# Substitutions in an antibody Fv directed at Tumebacillus arsenate reductase

The surface of Tumebacillus arsenate reductase covered by this antibody Fv consisted of helices, their connecting loops and part of a strand, with charged side chains set among nonpolar ones. All structures and binding outcomes were computational predictions, and none was measured.

Target sequence: MDVIMMYHPTCSKSKRAREALADLAVPERNLEENMLTQQEILELAGELGVKVQDLLRANSPVYQERTAELFAMEEAELAALMATEPTLIRRPILKTPHGYVVGLDEEKMKELIGASQS

Starting design: VH: QVQLVQSGAEVKKPGSSVKVSCKASGGISFDYPAHWVRQAPGQGLEWIGRIIHVLNIINYNQKFKGRATITADKSTSTAYMELSSLRSEDTAVYYCARVVIRPDYYLGYWGQGTLVTVSS VL: QIQLTQSPSSLSASVGDRVTITCSASSSIKLLYWYQQKPGKAPKAWIYYASKLQSGVPSRFSGSGSGTDYTLTISSLQPEDFATYYCQQEGFNSLTFGGGTKVEIK

A model of the two together, with the target as the first chain:
Amino acid sequence: MDVIMMYHPTCSKSKRAREALADLAVPERNLEENMLTQQEILELAGELGVKVQDLLRANSPVYQERTAELFAMEEAELAALMATEPTLIRRPILKTPHGYVVGLDEEKMKELIGASQS
Amino acid sequence: QVQLVQSGAEVKKPGSSVKVSCKASGGISFDYPAHWVRQAPGQGLEWIGRIIHVLNIINYNQKFKGRATITADKSTSTAYMELSSLRSEDTAVYYCARVVIRPDYYLGYWGQGTLVTVSS
Amino acid sequence: QIQLTQSPSSLSASVGDRVTITCSASSSIKLLYWYQQKPGKAPKAWIYYASKLQSGVPSRFSGSGSGTDYTLTISSLQPEDFATYYCQQEGFNSLTFGGGTKVEIK
Repeated sequence: MDVIMMYHPTCSKSKRAREALADLAVPERNLEENMLTQQEILELAGELGVKVQDLLRANSPVYQERTAELFAMEEAELAALMATEPTLIRRPILKTPHGYVVGLDEEKMKELIGASQS
Repeated sequence: QVQLVQSGAEVKKPGSSVKVSCKASGGISFDYPAHWVRQAPGQGLEWIGRIIHVLNIINYNQKFKGRATITADKSTSTAYMELSSLRSEDTAVYYCARVVIRPDYYLGYWGQGTLVTVSS
Repeated sequence: QIQLTQSPSSLSASVGDRVTITCSASSSIKLLYWYQQKPGKAPKAWIYYASKLQSGVPSRFSGSGSGTDYTLTISSLQPEDFATYYCQQEGFNSLTFGGGTKVEIK
């Protein structure tokens, strides 16, 4: 299982993560071009032990305008919406064989990447 | 077998703080949400808050915001809830609860409870 | 914040009786849960998603409802069913419990 950092190009936290990890040759996935699928979102929530609603990005305009609707959706329905509205998804996301980091945490990201490359 | 073991009963004076611990063992992921719920004698259940460690999410019942602090320590698989500025109405059994994820999402694991008594 | 109002707050019933407990939400909800609690014990998950019985829950229990109005029904009350029942909902990064319904022996 490979290391990959998933990011959105216009997200400030994603930009900072890319800068912090630049020297570590971490493979990247641009979520604007290669969006997460409904199935990938469901799998992410399951592997993290969270509801799909917990992966919603509170700062997104869609979240702020549609909060009640988003929290009333069944998880599969919400994951399908998030697959077409990637601004709703918390990012960046680092996936490694040793775990995940959701959001910006440079120290934890470097720790997990280091453990995966040894 | 999942177990949540909480710290022992405490007697506290008004104005002080209490910190209750909840250690998870038996195969539950530390990254799964941990909830804190209290129950005053003869009263109902009252949600205090939760932590989702892997997402750095902490949410509080507004009633406790400013007095409650929920933390977690992955190295010891232990969640904590600290309540400050204690009053007599904070006398309660404090429970930690953690989520069962599959097949369905619910609060299926509960600690034994920690009695906190606030008296002068 | 959504408020949950349980009714009645307590009831007395005999073994064999049909018992119905209600839970009303201040606004429409989708995810409603029921818990059973016996004195001195932590609550147990009982019914989830309004109507699905947790593993090990006897078939005499049922849940129903949608929107704002939900019920828990015990078709033929047994001695082990004397307990307090709580409804619970999960909303915008918060949880709310109802006030509880204590089911007592008559």

Residues were numbered sequentially along each chain. Initially, VH CDR2 lay against target Leu48, Val50, Leu55 and Val102, while VL covered the region around target Phe71. Salt bridges joined VH Arg50 to target Asp54 and VL Glu90 to target Lys51. Each trial was built on, and compared with, the best design so far, termed the working design.

## Trial 1: VH isoleucine 52 to valine and isoleucine 101 to histidine

This pair ranked better and entered the working design. VH Ile52 had rested against target Asp54, whereas the shorter valine only grazed target Val50. VH Ile101 had touched target Gly49, but histidine found no steady partner. These reduced contacts did not explain the gain.

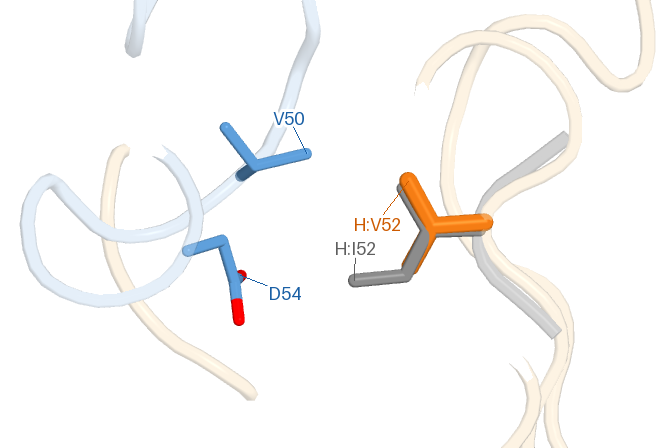
VH isoleucine 52 to valine, with the old side chain gray, the new one orange, and target Val50 and Asp54 blue. Throughout, dashed lines are the polar contacts of just the one model drawn; a bond that most other predictions lack is treated as absent in the text.

## Trial 2: VH isoleucine 57 to glutamate and tyrosine 105 to glutamine

The calculation strongly disfavored these substitutions, and both were dropped. VH Ile57 had lain against target Arg90, while VH Tyr105 had contacted target Lys51 and hydrogen-bonded to target Asp54. The variant could not be placed reliably, leaving its contacts unknown.

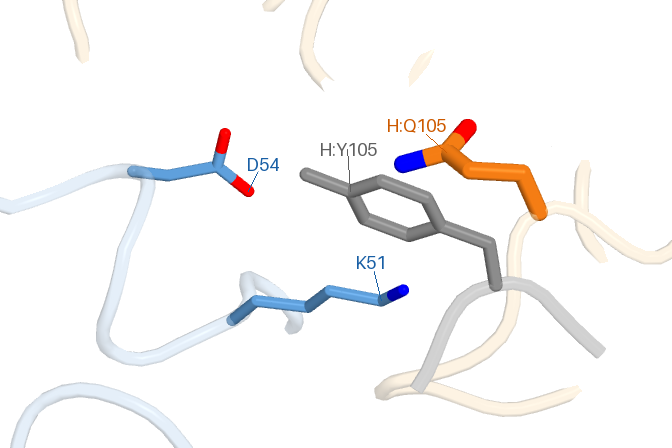
VH tyrosine 105 to glutamine, with target Lys51 and Asp54.

## Trial 3: VH phenylalanine 30 to tyrosine and proline 103 to leucine; VL lysine 30 to serine

This combination ranked far worse and was discarded. Of the replaced residues, only VL Lys30 had made substantial contact, including a hydrogen bond to the backbone of target Ala72. No dependable binding geometry emerged. Losing the rigid proline might have altered VH CDR3, but its effect was not isolated.

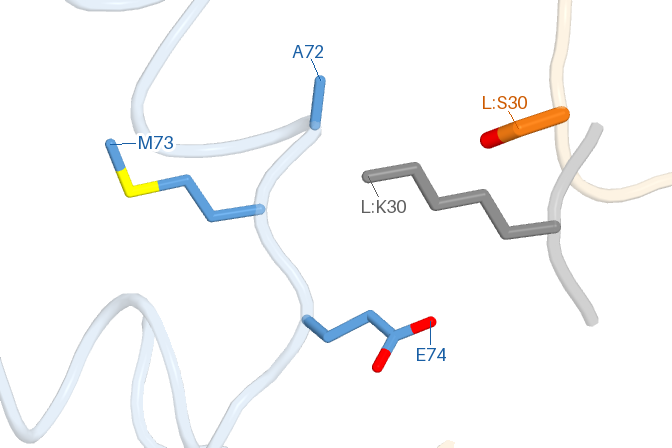
VL lysine 30 to serine, with target Ala72, Met73 and Glu74.

## Trial 4: VL lysine 30 to serine, glutamate 90 to aspartate and phenylalanine 92 to proline

Superior by the score, this variant became the working design. VL Ser30 still touched target Ala72, although lysine's hydrogen bond was lost. VL Asp90 preserved the salt bridge to target Lys51, and VL Pro92 took over phenylalanine's contacts with target Thr67 and Phe71. Smaller side chains apparently sufficed here, and the serine alone was unlikely to explain trial 3.

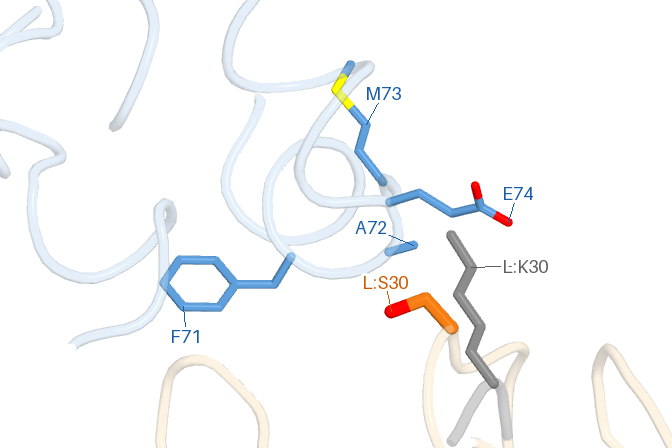
VL lysine 30 to serine, with target Phe71, Ala72, Met73 and Glu74.

## Trial 5: VH tyrosine 32 to leucine and leucine 55 to aspartate

The pair was markedly inferior by the score and was rejected. VH Tyr32 had contacted target Gly49, and VH Leu55 had nestled among target Val50, Asp54, Leu55 and Val102. The new arrangement was uncertain, but a carboxylate would plausibly be costly among nonpolar residues and beside another acid.

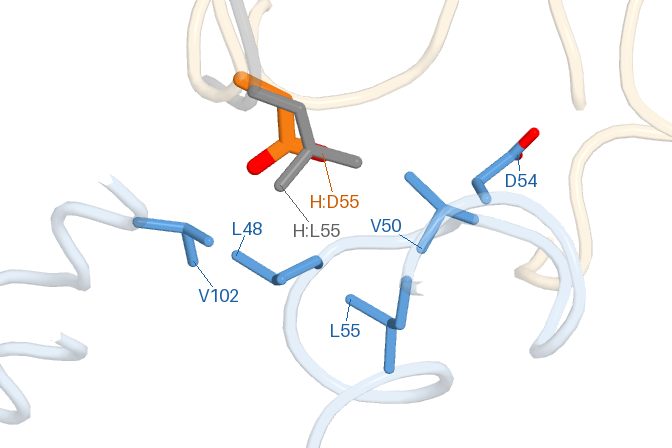
VH leucine 55 to aspartate, superimposed on the earlier design's pose, with target Leu48, Val50, Asp54, Leu55 and Val102.

## Trial 6: VL serine 30 to isoleucine and glycine 91 to isoleucine

With both isoleucines, the design ranked far worse, and neither was kept. VL Ser30 had met target Ala72, while VL Gly91 had brushed target Phe71. Branched side chains may have crowded this region or strained the loops, although no trustworthy complex was available to confirm this.

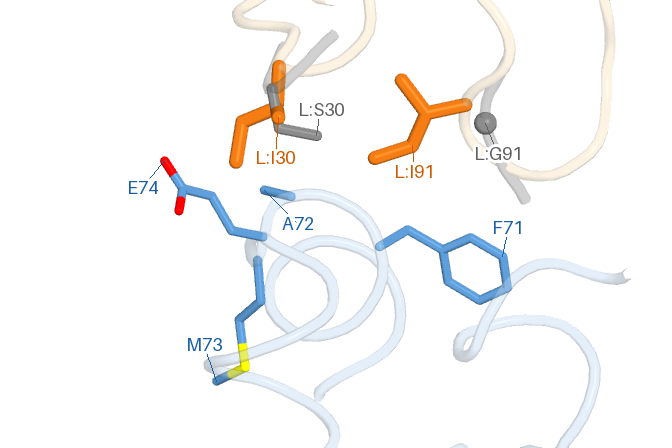
VL serine 30 and glycine 91 to isoleucine, with target Phe71, Ala72, Met73 and Glu74.

## Trial 7: VH tyrosine 105 to valine; VL serine 30 to lysine

These substitutions were disfavored by the calculation and set aside. VH Val105 retained tyrosine's contact with target Val50 but not Lys51. The restored VL lysine exchanged contact with target Ala72 for a salt bridge to target Glu74. Elsewhere, VL Pro92 lost target Thr67, while the VL Gly91 backbone gained a hydrogen bond to target Lys51. Lost packing may have outweighed the polar gains.

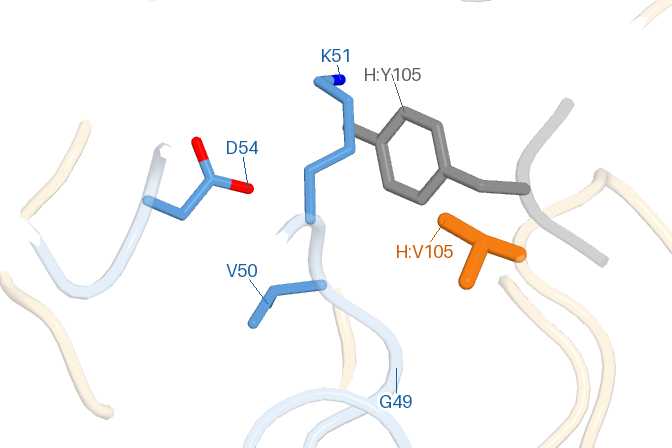
VH tyrosine 105 to valine, with target Gly49, Val50, Lys51 and Asp54.

## Trial 8: VH aspartate 31 to phenylalanine and arginine 50 to tryptophan; VL glycine 91 to glutamate

The variant ranked far worse, leaving the working design unchanged. VH Asp31 and VL Gly91 had only skimmed the target, whereas VH Arg50 had paired with target Asp54. No reliable placement was found. Neutral tryptophan could not preserve that salt bridge, offering one possible cause.

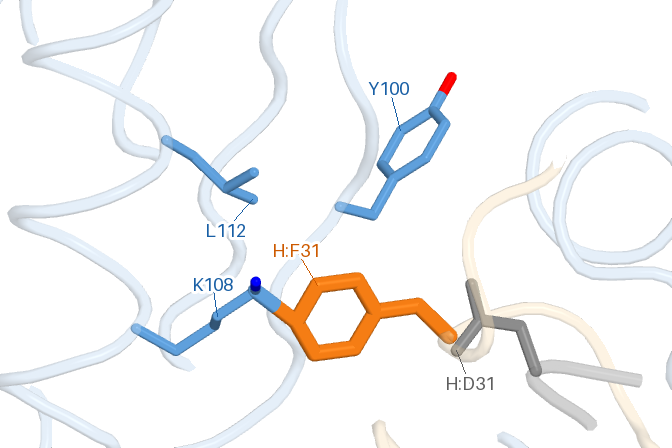
VH aspartate 31 to phenylalanine, with target Tyr100, Lys108 and Leu112.

## Trial 9: VH tyrosine 32 to tryptophan, proline 33 to leucine and tyrosine 105 to arginine

By the score, this set was greatly inferior, and it was abandoned. VH Arg105 kept tyrosine's contacts, adding a hydrogen bond to the target Val50 backbone and a salt bridge to target Glu75. However, the Fv shifted, VH Trp32 lost tyrosine's contact with target Gly49, and VH Leu33 scarcely reached that glycine. Disturbing VH CDR1 may have cost more than arginine supplied.

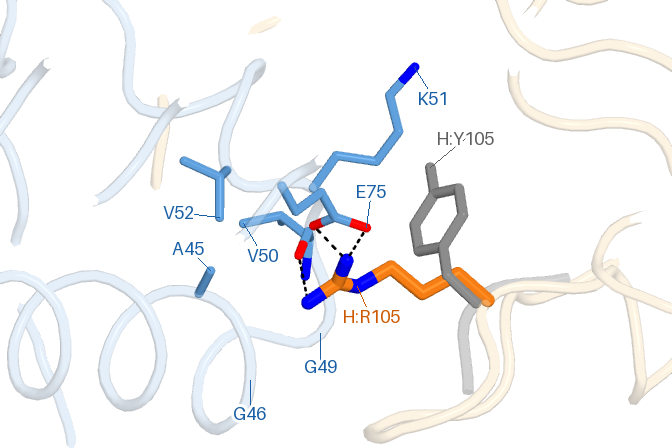
VH tyrosine 105 to arginine, with target residues including Val50, Lys51 and Glu75.

## Trial 10: VH tyrosine 32 to tryptophan; VL serine 30 to aspartate and proline 92 to valine

This combination ranked worse and was not retained. In a shifted complex, VH Trp32 left target Gly49 for Leu48 and hydrogen-bonded to the target Glu47 backbone. VL Val92 kept target Phe71 but traded Thr67 for Gln53. VL Asp30 lost target Ala72 and grazed Glu74, where like charges may have been unfavorable.

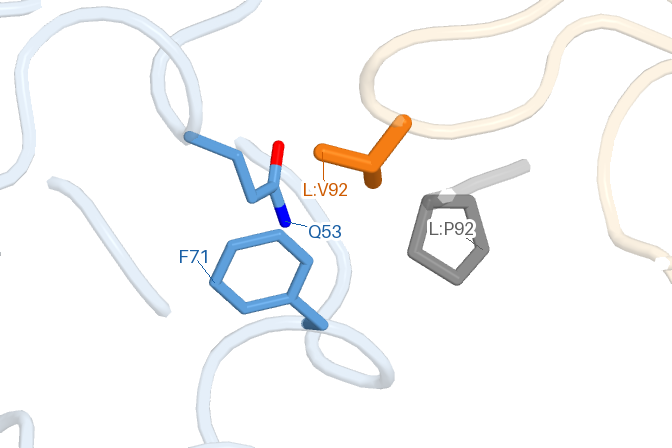
VL proline 92 to valine, with the old binder superimposed on the new pose beside target Gln53 and Phe71.

## Trial 11: VH proline 33 to histidine and arginine 50 to tyrosine

Heavily disfavored by the calculation, this pair was discarded. VH His33 hydrogen-bonded to the backbone of target Gly49, which proline had only brushed, while VH Tyr50 replaced the salt bridge to target Asp54 with a hydrogen bond. The Fv moved, gaining contacts through VH His101 but losing some through VH Tyr32, VH Tyr105 and VL Asp90. As in trial 8, the missing charge pair may have mattered.

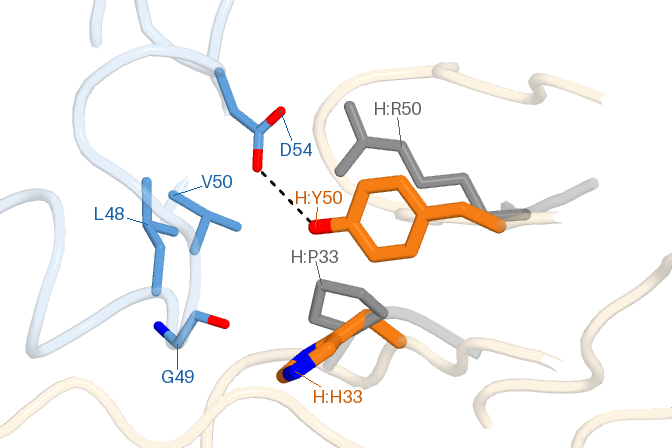
VH proline 33 to histidine and arginine 50 to tyrosine, with target Leu48, Gly49, Val50 and Asp54.

## Trial 12: VH proline 33 to glycine and tyrosine 105 to leucine

The result was inferior by the score, so the working design stood. VH Leu105 preserved contact with target Val50 and Lys51, but VH Gly33 lost proline's faint contacts with target Gly49 and Val50. Such small differences explained little, although glycine might have loosened the loop.

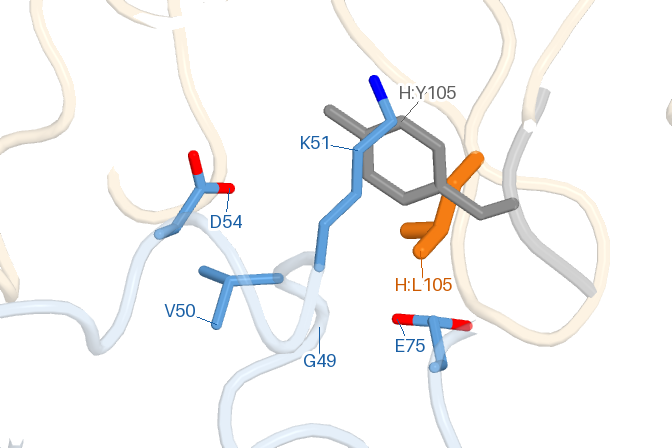
VH tyrosine 105 to leucine, with target residues including Val50, Lys51 and Asp54.

## Trial 13: VH tyrosine 32 to tryptophan, valine 54 to glutamate and asparagine 56 to tryptophan

Together these ranked far worse and were dropped. VH Tyr32 and Val54 had covered target Gly49 and Leu48, respectively, while VH Asn56 had lacked a stable partner. The variant's orientation was unresolved. Added bulk, or a charge beside nonpolar target Leu48, could have been responsible.

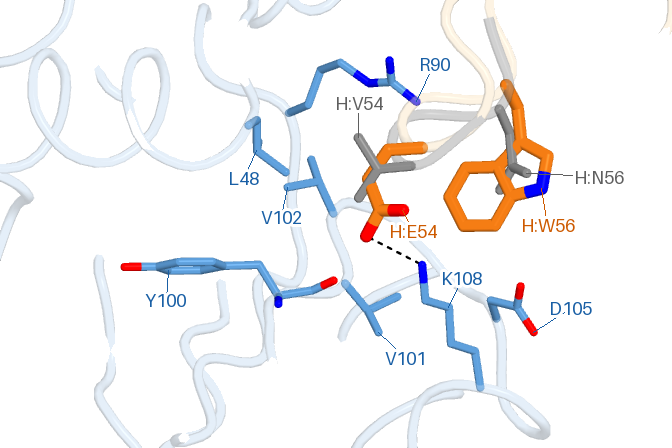
VH valine 54 to glutamate and asparagine 56 to tryptophan, with target residues including Leu48, Arg90, Tyr100 and Val102.

## Trial 14: VH tyrosine 105 to aspartate and glycine 108 to aspartate

The calculation favored this pair, and both joined the working design. Neither aspartate contacted the target steadily, so tyrosine's packing against target Val50 and Lys51 was lost. However, VH His101 gained contact with target Val50 and a backbone-to-backbone hydrogen bond with target Gly49, while VH Asp31 formed a salt bridge to target Lys108. The benefit therefore appeared indirect, perhaps arising from a resettled VH CDR3.

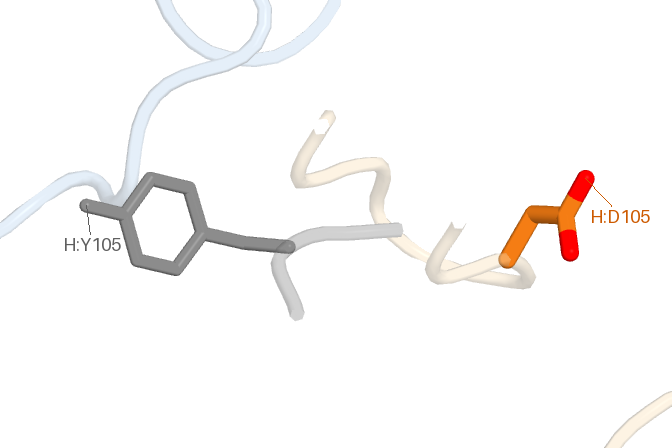
VH tyrosine 105 to aspartate, with the old binder superimposed on the new pose and no target residue near enough to draw.

## Trial 15: VH isoleucine 57 to glutamate; VL serine 28 to tyrosine

The ranking was essentially unchanged, and neither substitution was adopted. VH Glu57 replaced packing against target Arg90 with a salt bridge, and VL Tyr28, like serine, merely grazed target Ala72. VH Leu55 gained target Arg90 but lost Val50. These exchanges may have canceled out, and the glutamate alone seemed unlikely to explain trial 2.

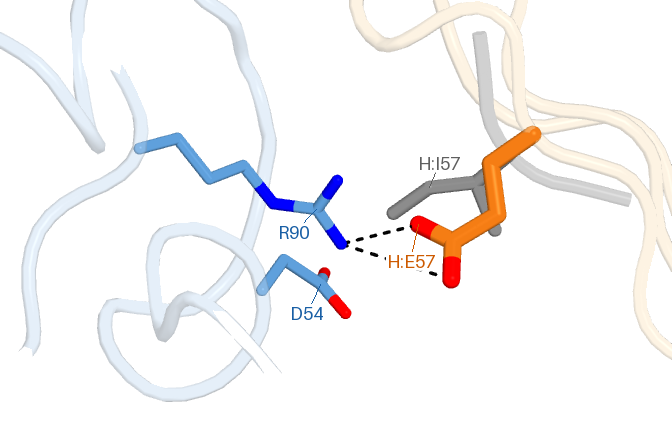
VH isoleucine 57 to glutamate, with target Asp54 and Arg90.

## The final design and the target's preferences

The best design came from trial 14 and ranked far better than the start. It carried VH Val52, His101, Asp105 and Asp108 with VL Ser30, Asp90 and Pro92.

Final design: VH: QVQLVQSGAEVKKPGSSVKVSCKASGGISFDYPAHWVRQAPGQGLEWIGRIVHVLNIINYNQKFKGRATITADKSTSTAYMELSSLRSEDTAVYYCARVVHRPDDYLDYWGQGTLVTVSS VL: QIQLTQSPSSLSASVGDRVTITCSASSSISLLYWYQQKPGKAPKAWIYYASKLQSGVPSRFSGSGSGTDYTLTISSLQPEDFATYYCQQDGPNSLTFGGGTKVEIK

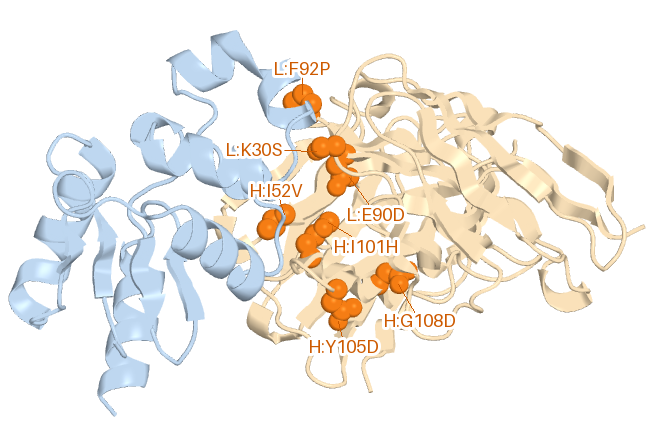
The whole final complex, with the target pale blue, the binder pale orange and side chains differing from the start as orange spheres.

The predictions favored nonpolar packing flanked by complementary charges. VH Tyr32, Pro33, Val54 and Leu55 covered the patch formed by target Leu48, Gly49, Val50, Tyr100 and Val102, with VH His101 hydrogen-bonded to its backbone. Basic VH Arg50 met target Asp54, while acidic VL Asp90 and VH Asp31 met target Lys51 and Lys108, respectively. Compact residues suited VL, where Pro92 rested on target Thr67 and Phe71 and Ser30 hydrogen-bonded to the backbone of target Phe71 and Met73.

Because substitutions always came in groups, individual preferences remained inferences. The predictions disfavored combinations that put acids at VH 54 or 55, replaced VH Tyr32, Pro33 or Arg50, or enlarged VL Gly91. Direct contact from VH 105 was dispensable when aspartates occupied VH 105 and 108, and an added salt bridge did not by itself ensure better predicted binding.